The target is caspase b-like isoform X2 from Osmeridae.

Target sequence: MATFKLLKILEGLELKELKEFQWHLCQGADSFEAIPRGRMERLDRQDTVDLMVRKWPENAKAVTLEILRKMDQNGLAERLVVQSRA

Starting minibinder sequence: SPFSSSRRAVIIETAVRIAREEIKDNPYLRERLSGVLEDGVEEVLQSDTDEDLKFLLDLIFKIAKRAQ

All structures and outcomes described here are computed, and none has been confirmed by measurement.

## Step 1: Gly40→Ile

Gly40, in the binder's second helix, only grazes target Phe4. With Gly40→Ile, engagement with the target likely fades sharply. The variant cannot be placed reliably on the target, so its contacts are unknown. Glycine has only a hydrogen for a side chain, and may leave space that the Phe4 ring needs. The starting sequence remains the working design.

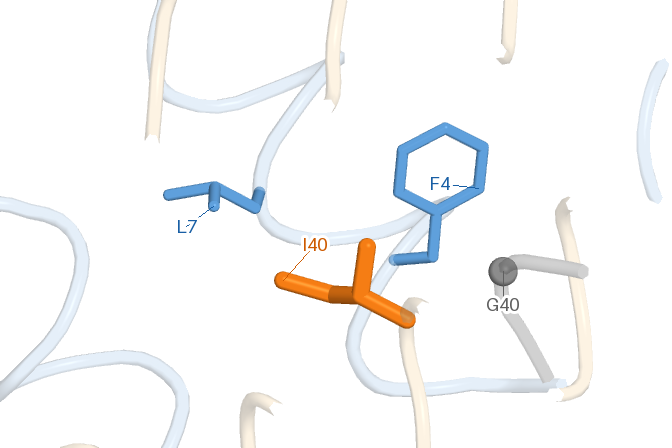
Gly40→Ile beside target Phe4 and Leu7, with the old residue in gray, the new one in orange and target residues in blue. Only one of the repeated predictions is pictured each time, with dashes for its possible hydrogen bonds; the text goes by what most predictions agree on, which may be fewer bonds.

## Step 2: Phe61→Ala

Phe61, in the binder's third helix, has no lasting contact with the target. The Phe61→Ala variant should bind about as well as the working design. Alanine makes no steady contact either, suggesting that the ring contributes little to the interface. The mutation is not kept.

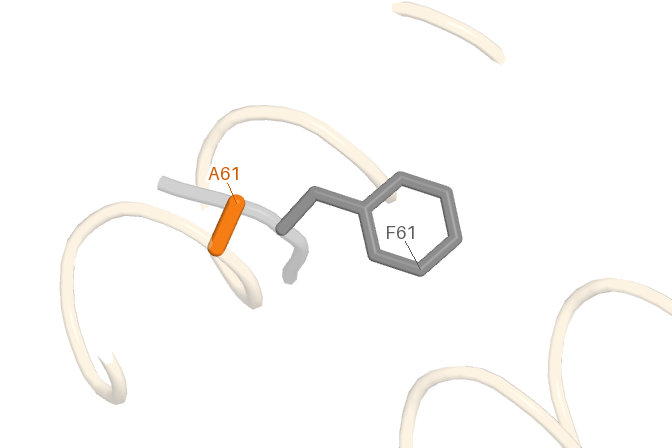
Phe61→Ala, with no target residue near enough to draw.

## Step 3: Arg32→His

Arg32, in the binder's second helix, forms salt bridges with target Asp44 and Asp47, and both hydrogen-bonds to and rests against target Gln46. The Arg32→His variant is predicted to bind less tightly than the working design. No dependable bound arrangement emerges. Histidine, shorter and mostly uncharged, probably serves this acidic patch poorly, and arginine stays.

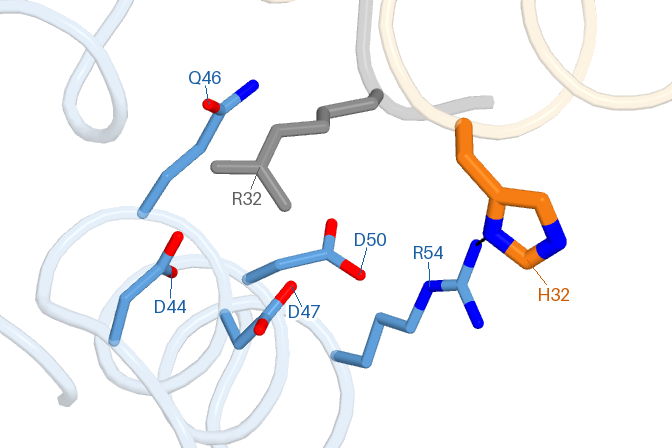
Arg32→His with target Asp44, Gln46, Asp47, Asp50 and Arg54.

## Step 4: Asp52→Thr

Asp52, in the binder's third helix, forms a salt bridge with target Lys8. The Asp52→Thr mutation greatly reduces predicted affinity. The variant's position on the target is uncertain, but neutral threonine cannot supply the charge pair, which plausibly explains the loss. Aspartate is retained.

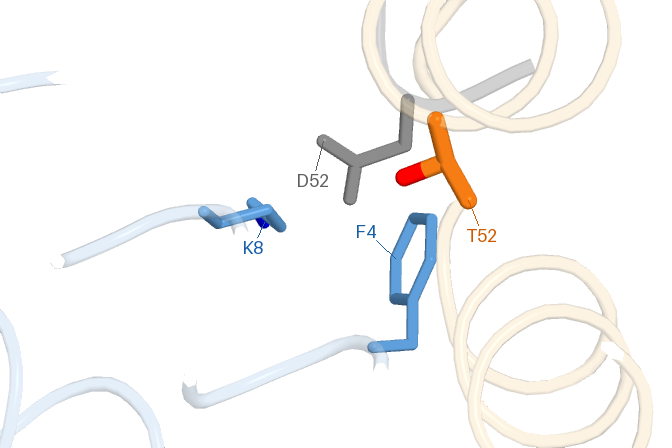
Asp52→Thr, overlaid on the earlier design's pose, with target Phe4 and Lys8.

## Step 5: Gly40→Gln

Binder Gly40, in faint contact with target Phe4, now receives a long polar side chain. If the binder carries Gly40→Gln, it is expected to bind much less strongly. The complex is poorly defined, and the mutation is dropped. Since glutamine fares like isoleucine, size seems more relevant than polarity.

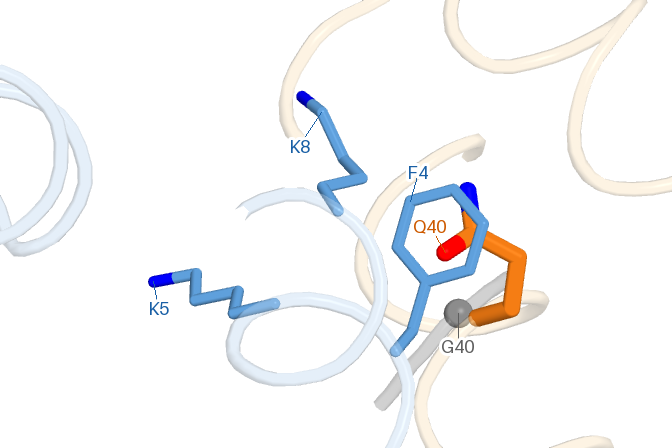
Gly40→Gln, overlaid on the earlier design's pose, with target Phe4, Lys5 and Lys8.

## Step 6: Val36→Ile

Val36, in the binder's second helix, brushes target Thr3, Phe4 and Gln46. Given Val36→Ile, computed binding stays about level. Isoleucine settles against Gln46, so the extra methyl group fits, but it may gain little beside a polar residue. The working design keeps valine.

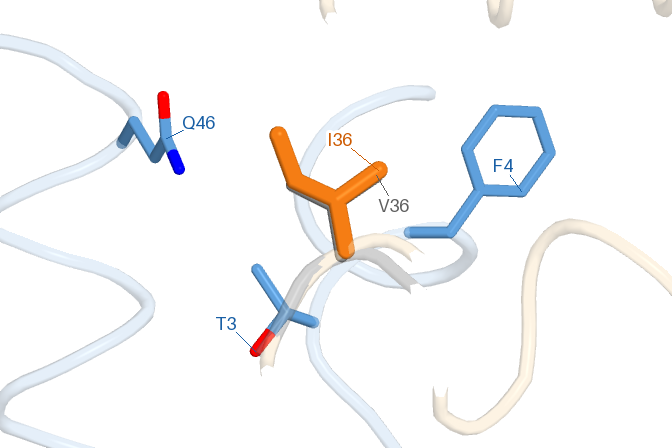
Val36→Ile with target Thr3, Phe4 and Gln46.

## Step 7: Asp39→Thr

Asp39, in the binder's second helix, lies against target Ala2 and Phe4 and hydrogen-bonds to the backbone of Phe4 and Lys5. With Asp39→Thr, engagement likely weakens. The new contacts cannot be assigned with confidence. A carboxylate suits the free backbone NH groups at the start of a target helix, and neutral threonine probably caps them less well. Aspartate stays.

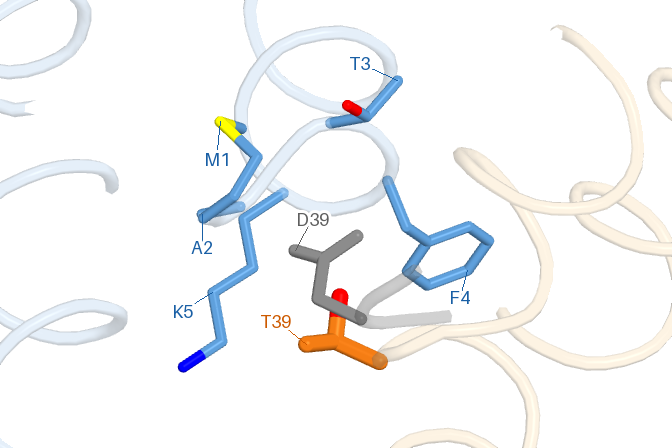
Asp39→Thr with target residues Met1 through Lys5.

## Step 8: Asp39→Leu

Leucine now replaces binder Asp39, the partner of the target backbone at Phe4 and Lys5. The Asp39→Leu variant should bind far less tightly than the working design. It finds no reliable placement and is discarded. Unlike threonine, leucine has no side-chain hydrogen-bonding group, which may account for the larger loss.

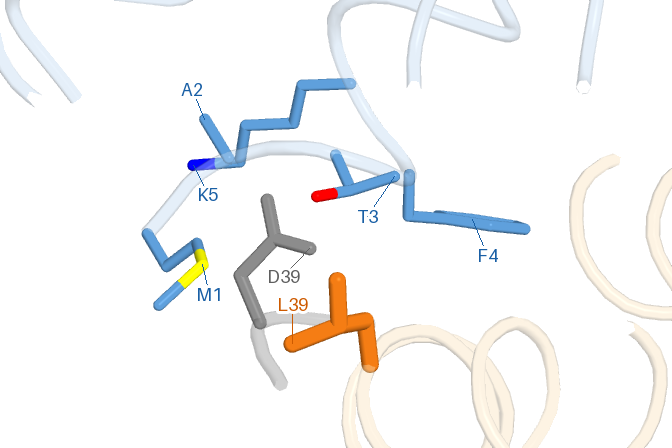
Asp39→Leu with target residues Met1 through Lys5.

## Step 9: Gly40→Met

Flexible, unbranched methionine replaces binder Gly40, which just reaches target Phe4. The Gly40→Met variant is predicted to bind much more weakly than the working design. Its binding mode is unresolved, and flexibility apparently does not compensate for added bulk. Glycine is kept.

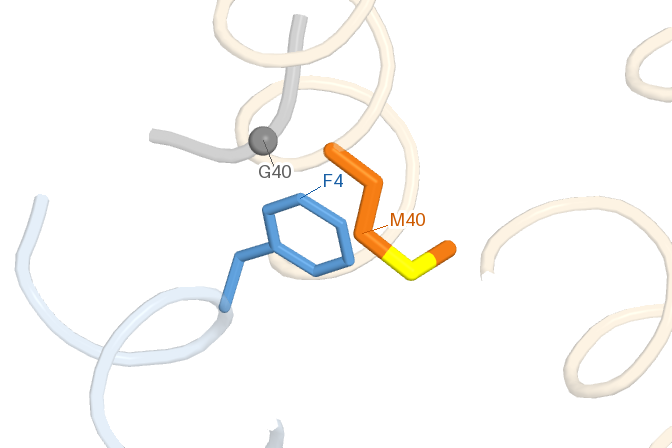
Gly40→Met beside target Phe4.

## Step 10: Gly40→Ala

Alanine adds a single methyl group where binder Gly40 skims target Phe4. The Gly40→Ala mutation sharply reduces modelled affinity. Again no trustworthy complex results, and glycine remains. Even a methyl may crowd Phe4, although a need for glycine's backbone freedom cannot be excluded.

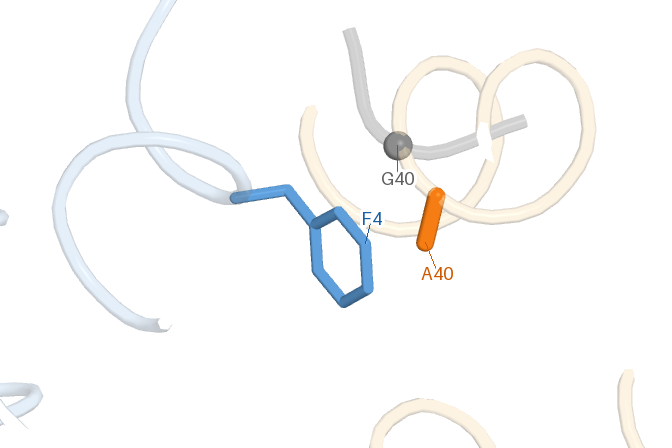
Gly40→Ala beside target Phe4.

## Step 11: Tyr28→Lys

Tyr28, in the binder's second helix, hydrogen-bonds to target Asp47. If the binder carries Tyr28→Lys, it is expected to bind about as strongly. Lysine finds no steady partner, and binder Arg32 loses its salt bridge to target Asp44 and a hydrogen bond to Gln46. These bonds thus seem dispensable, but the mutation is not adopted.

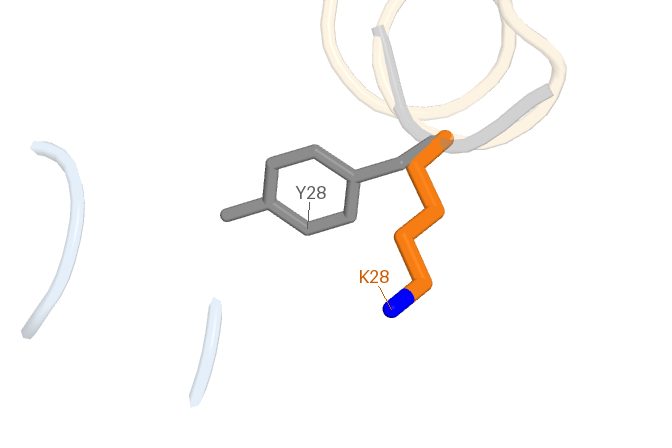
Tyr28→Lys, with the old binder overlaid on the new pose and no target residue near enough to draw.

## Step 12: Glu31→Ile

Glu31, in the binder's second helix, forms a salt bridge with target Arg54. Given Glu31→Ile, predicted binding holds roughly level. Isoleucine hardly reaches Arg54. Binder Arg32 and Glu38 gain contact with target Asp50 and Met1, respectively, while binder Tyr28 loses its bond to Asp47, and Arg32 its Asp44 bridge and a Gln46 hydrogen bond. Gains and losses may cancel, and glutamate stays.

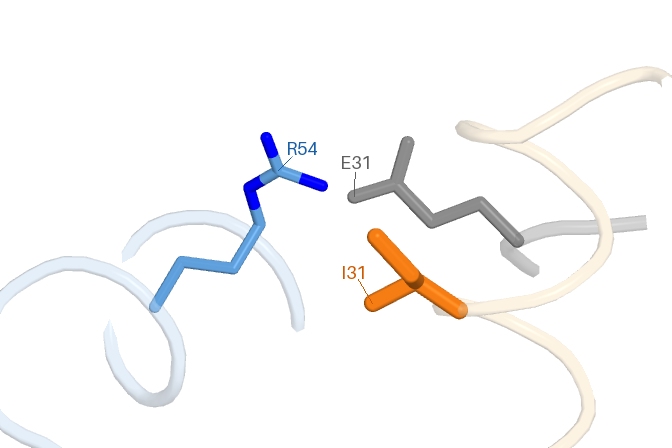
Glu31→Ile beside target Arg54.

## Step 13: Lys54→Val

Lys54, in the binder's third helix, has no persistent target contact. With Lys54→Val, engagement likely intensifies. Valine has no such contact either, and binder Val44 loses its contact with target Phe4, so the interface does not explain the gain. The mutation enters the working design.

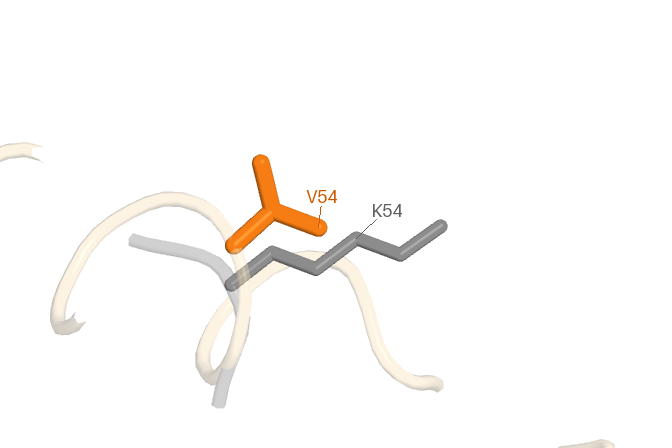
Lys54→Val, with no target residue near enough to draw.

## Step 14: Arg66→Lys

In the current working design, Arg66 of the third helix forms a salt bridge with target Asp47. The Arg66→Lys variant should bind less tightly. Lysine pairs with target Asp44 instead; binder Val44 regains target Phe4, while binder Glu43 loses a salt bridge with target Lys8. Charge alone seems insufficient, perhaps because arginine's reach and broad guanidinium group matter. Arginine is retained.

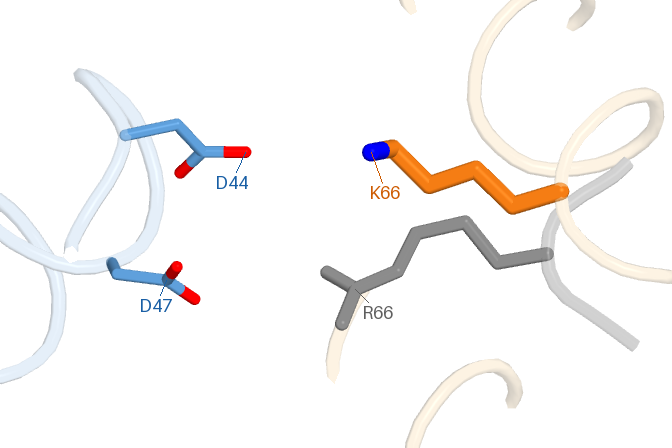
Arg66→Lys with target Asp44 and Asp47.

## Step 15: Arg32→His

This mutation returns with Val54 present, while binder Arg32 still engages target Asp44, Gln46 and Asp47. The Arg32→His variant is predicted to bind less tightly than the working design. Histidine hydrogen-bonds to target Asp50 and lies against it and Arg54. Binder Glu43 gains contact with target Lys5, but binder Asp39 loses its Ala2 contact and its bond to the Lys5 backbone. The new contacts apparently cannot replace the salt bridges, so arginine stays.

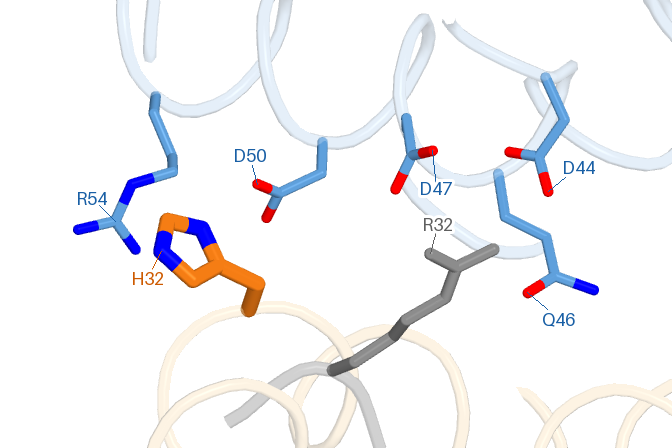
Arg32→His with target Asp44, Gln46, Asp47, Asp50 and Arg54.

## Step 16: Gly35→Leu

Gly35, in the working design's second helix, makes only glancing contact with target Thr3. The Gly35→Leu mutation enhances predicted affinity. Leucine nestles against target Thr3 and Asp50. Binder Asp39 and Glu43 gain contact with target Met1 and Lys5, respectively, and binder Arg66 bridges to Asp44, although Glu43 loses its Lys8 bridge. Leucine probably fills vacant space at the interface, and it is carried forward.

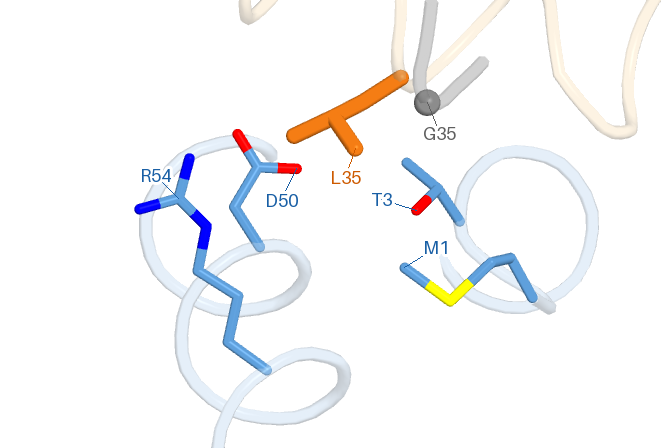
Gly35→Leu with target Met1, Thr3, Asp50 and Arg54.

## Step 17: Leu59→Thr

Leu59, in the binder's third helix, presses against target Phe4 and Leu7. If the binder carries Leu59→Thr, it is expected to bind much more strongly. Threonine keeps only the Leu7 contact. Binder Tyr28 gains hydrogen bonds to target Asp50 and Arg54 and rests against the latter, while binder Arg32 gives up its Asp44 bridge, along with packing and a hydrogen bond at Gln46. The smaller side chain may let the binder settle differently, though the contacts do not clearly explain so large a gain. The mutation joins the working design.

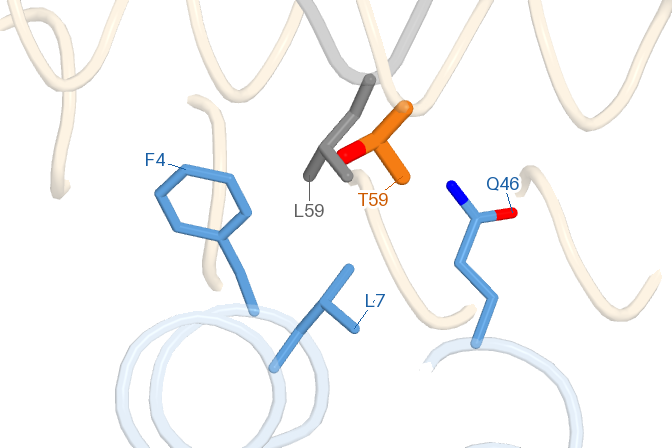
Leu59→Thr with target Phe4, Leu7 and Gln46.

## Step 18: Gly40→Trp

Binder Gly40 still lies at the edge of contact with target Phe4. Given Gly40→Trp, computed binding drops steeply. No credible bound arrangement is found, consistent with a site that has no room for a side chain. The mutation is rejected.

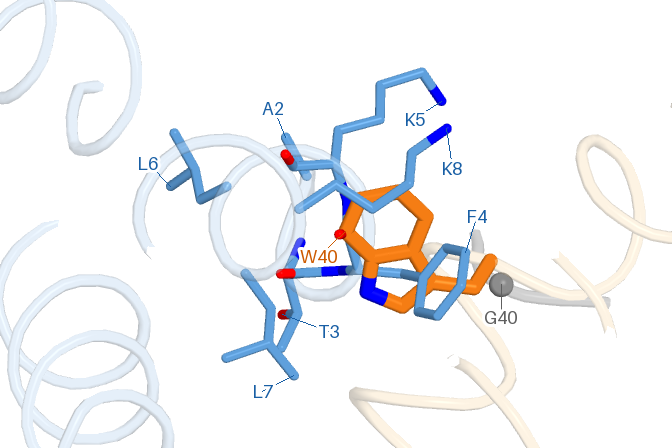
Gly40→Trp, overlaid on the earlier design's pose, with target residues Ala2 through Lys8.

## The resulting design and the target's preferences

The best design overall is Lys54→Val + Gly35→Leu + Leu59→Thr. It is predicted to bind far better than the starting design, with a confidently modelled interface.

Final sequence: SPFSSSRRAVIIETAVRIAREEIKDNPYLRERLSLVLEDGVEEVLQSDTDEDLVFLLDTIFKIAKRAQ

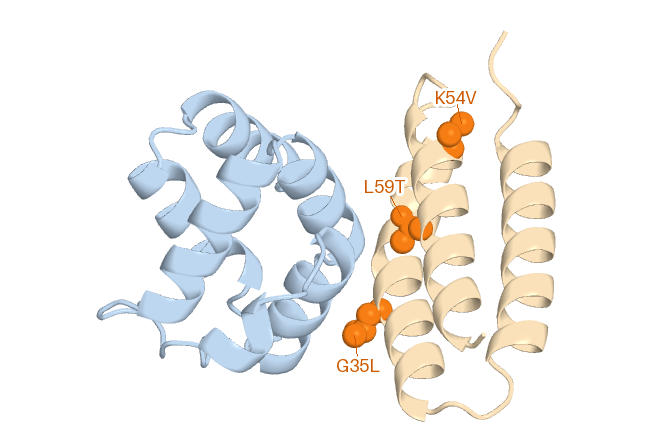
The final complex, with the target in pale blue, the binder in pale orange and the side chains that differ from the start as orange spheres.

The predictions favor a binder that surrounds target Phe4 without crowding it. Binder Val44, Phe55 and Leu56 provide nonpolar surface for the ring, although none is tested by mutation. Position 40 favors glycine, since alanine, isoleucine, glutamine, methionine and tryptophan all bring large predicted losses. Size must be judged site by site: leucine is favored over glycine at binder position 35, beside target Thr3, and threonine over leucine at 59, beside target Leu7.

Around this center, the predictions favor complementary charges. Binder Asp39 meets the backbone at the start of the target helix, while binder Glu43 and Asp52 pair with its lysines. Binder Arg32 and Arg66 face the acidic patch of target Asp44, Asp47 and Asp50. The replacements to avoid are threonine or leucine at 39, threonine at 52, histidine at 32 and lysine at 66. Binder positions 28, 31, 36 and 61 each tolerate the one alternative tried, and valine is favored over lysine at 54, for reasons the contacts do not reveal.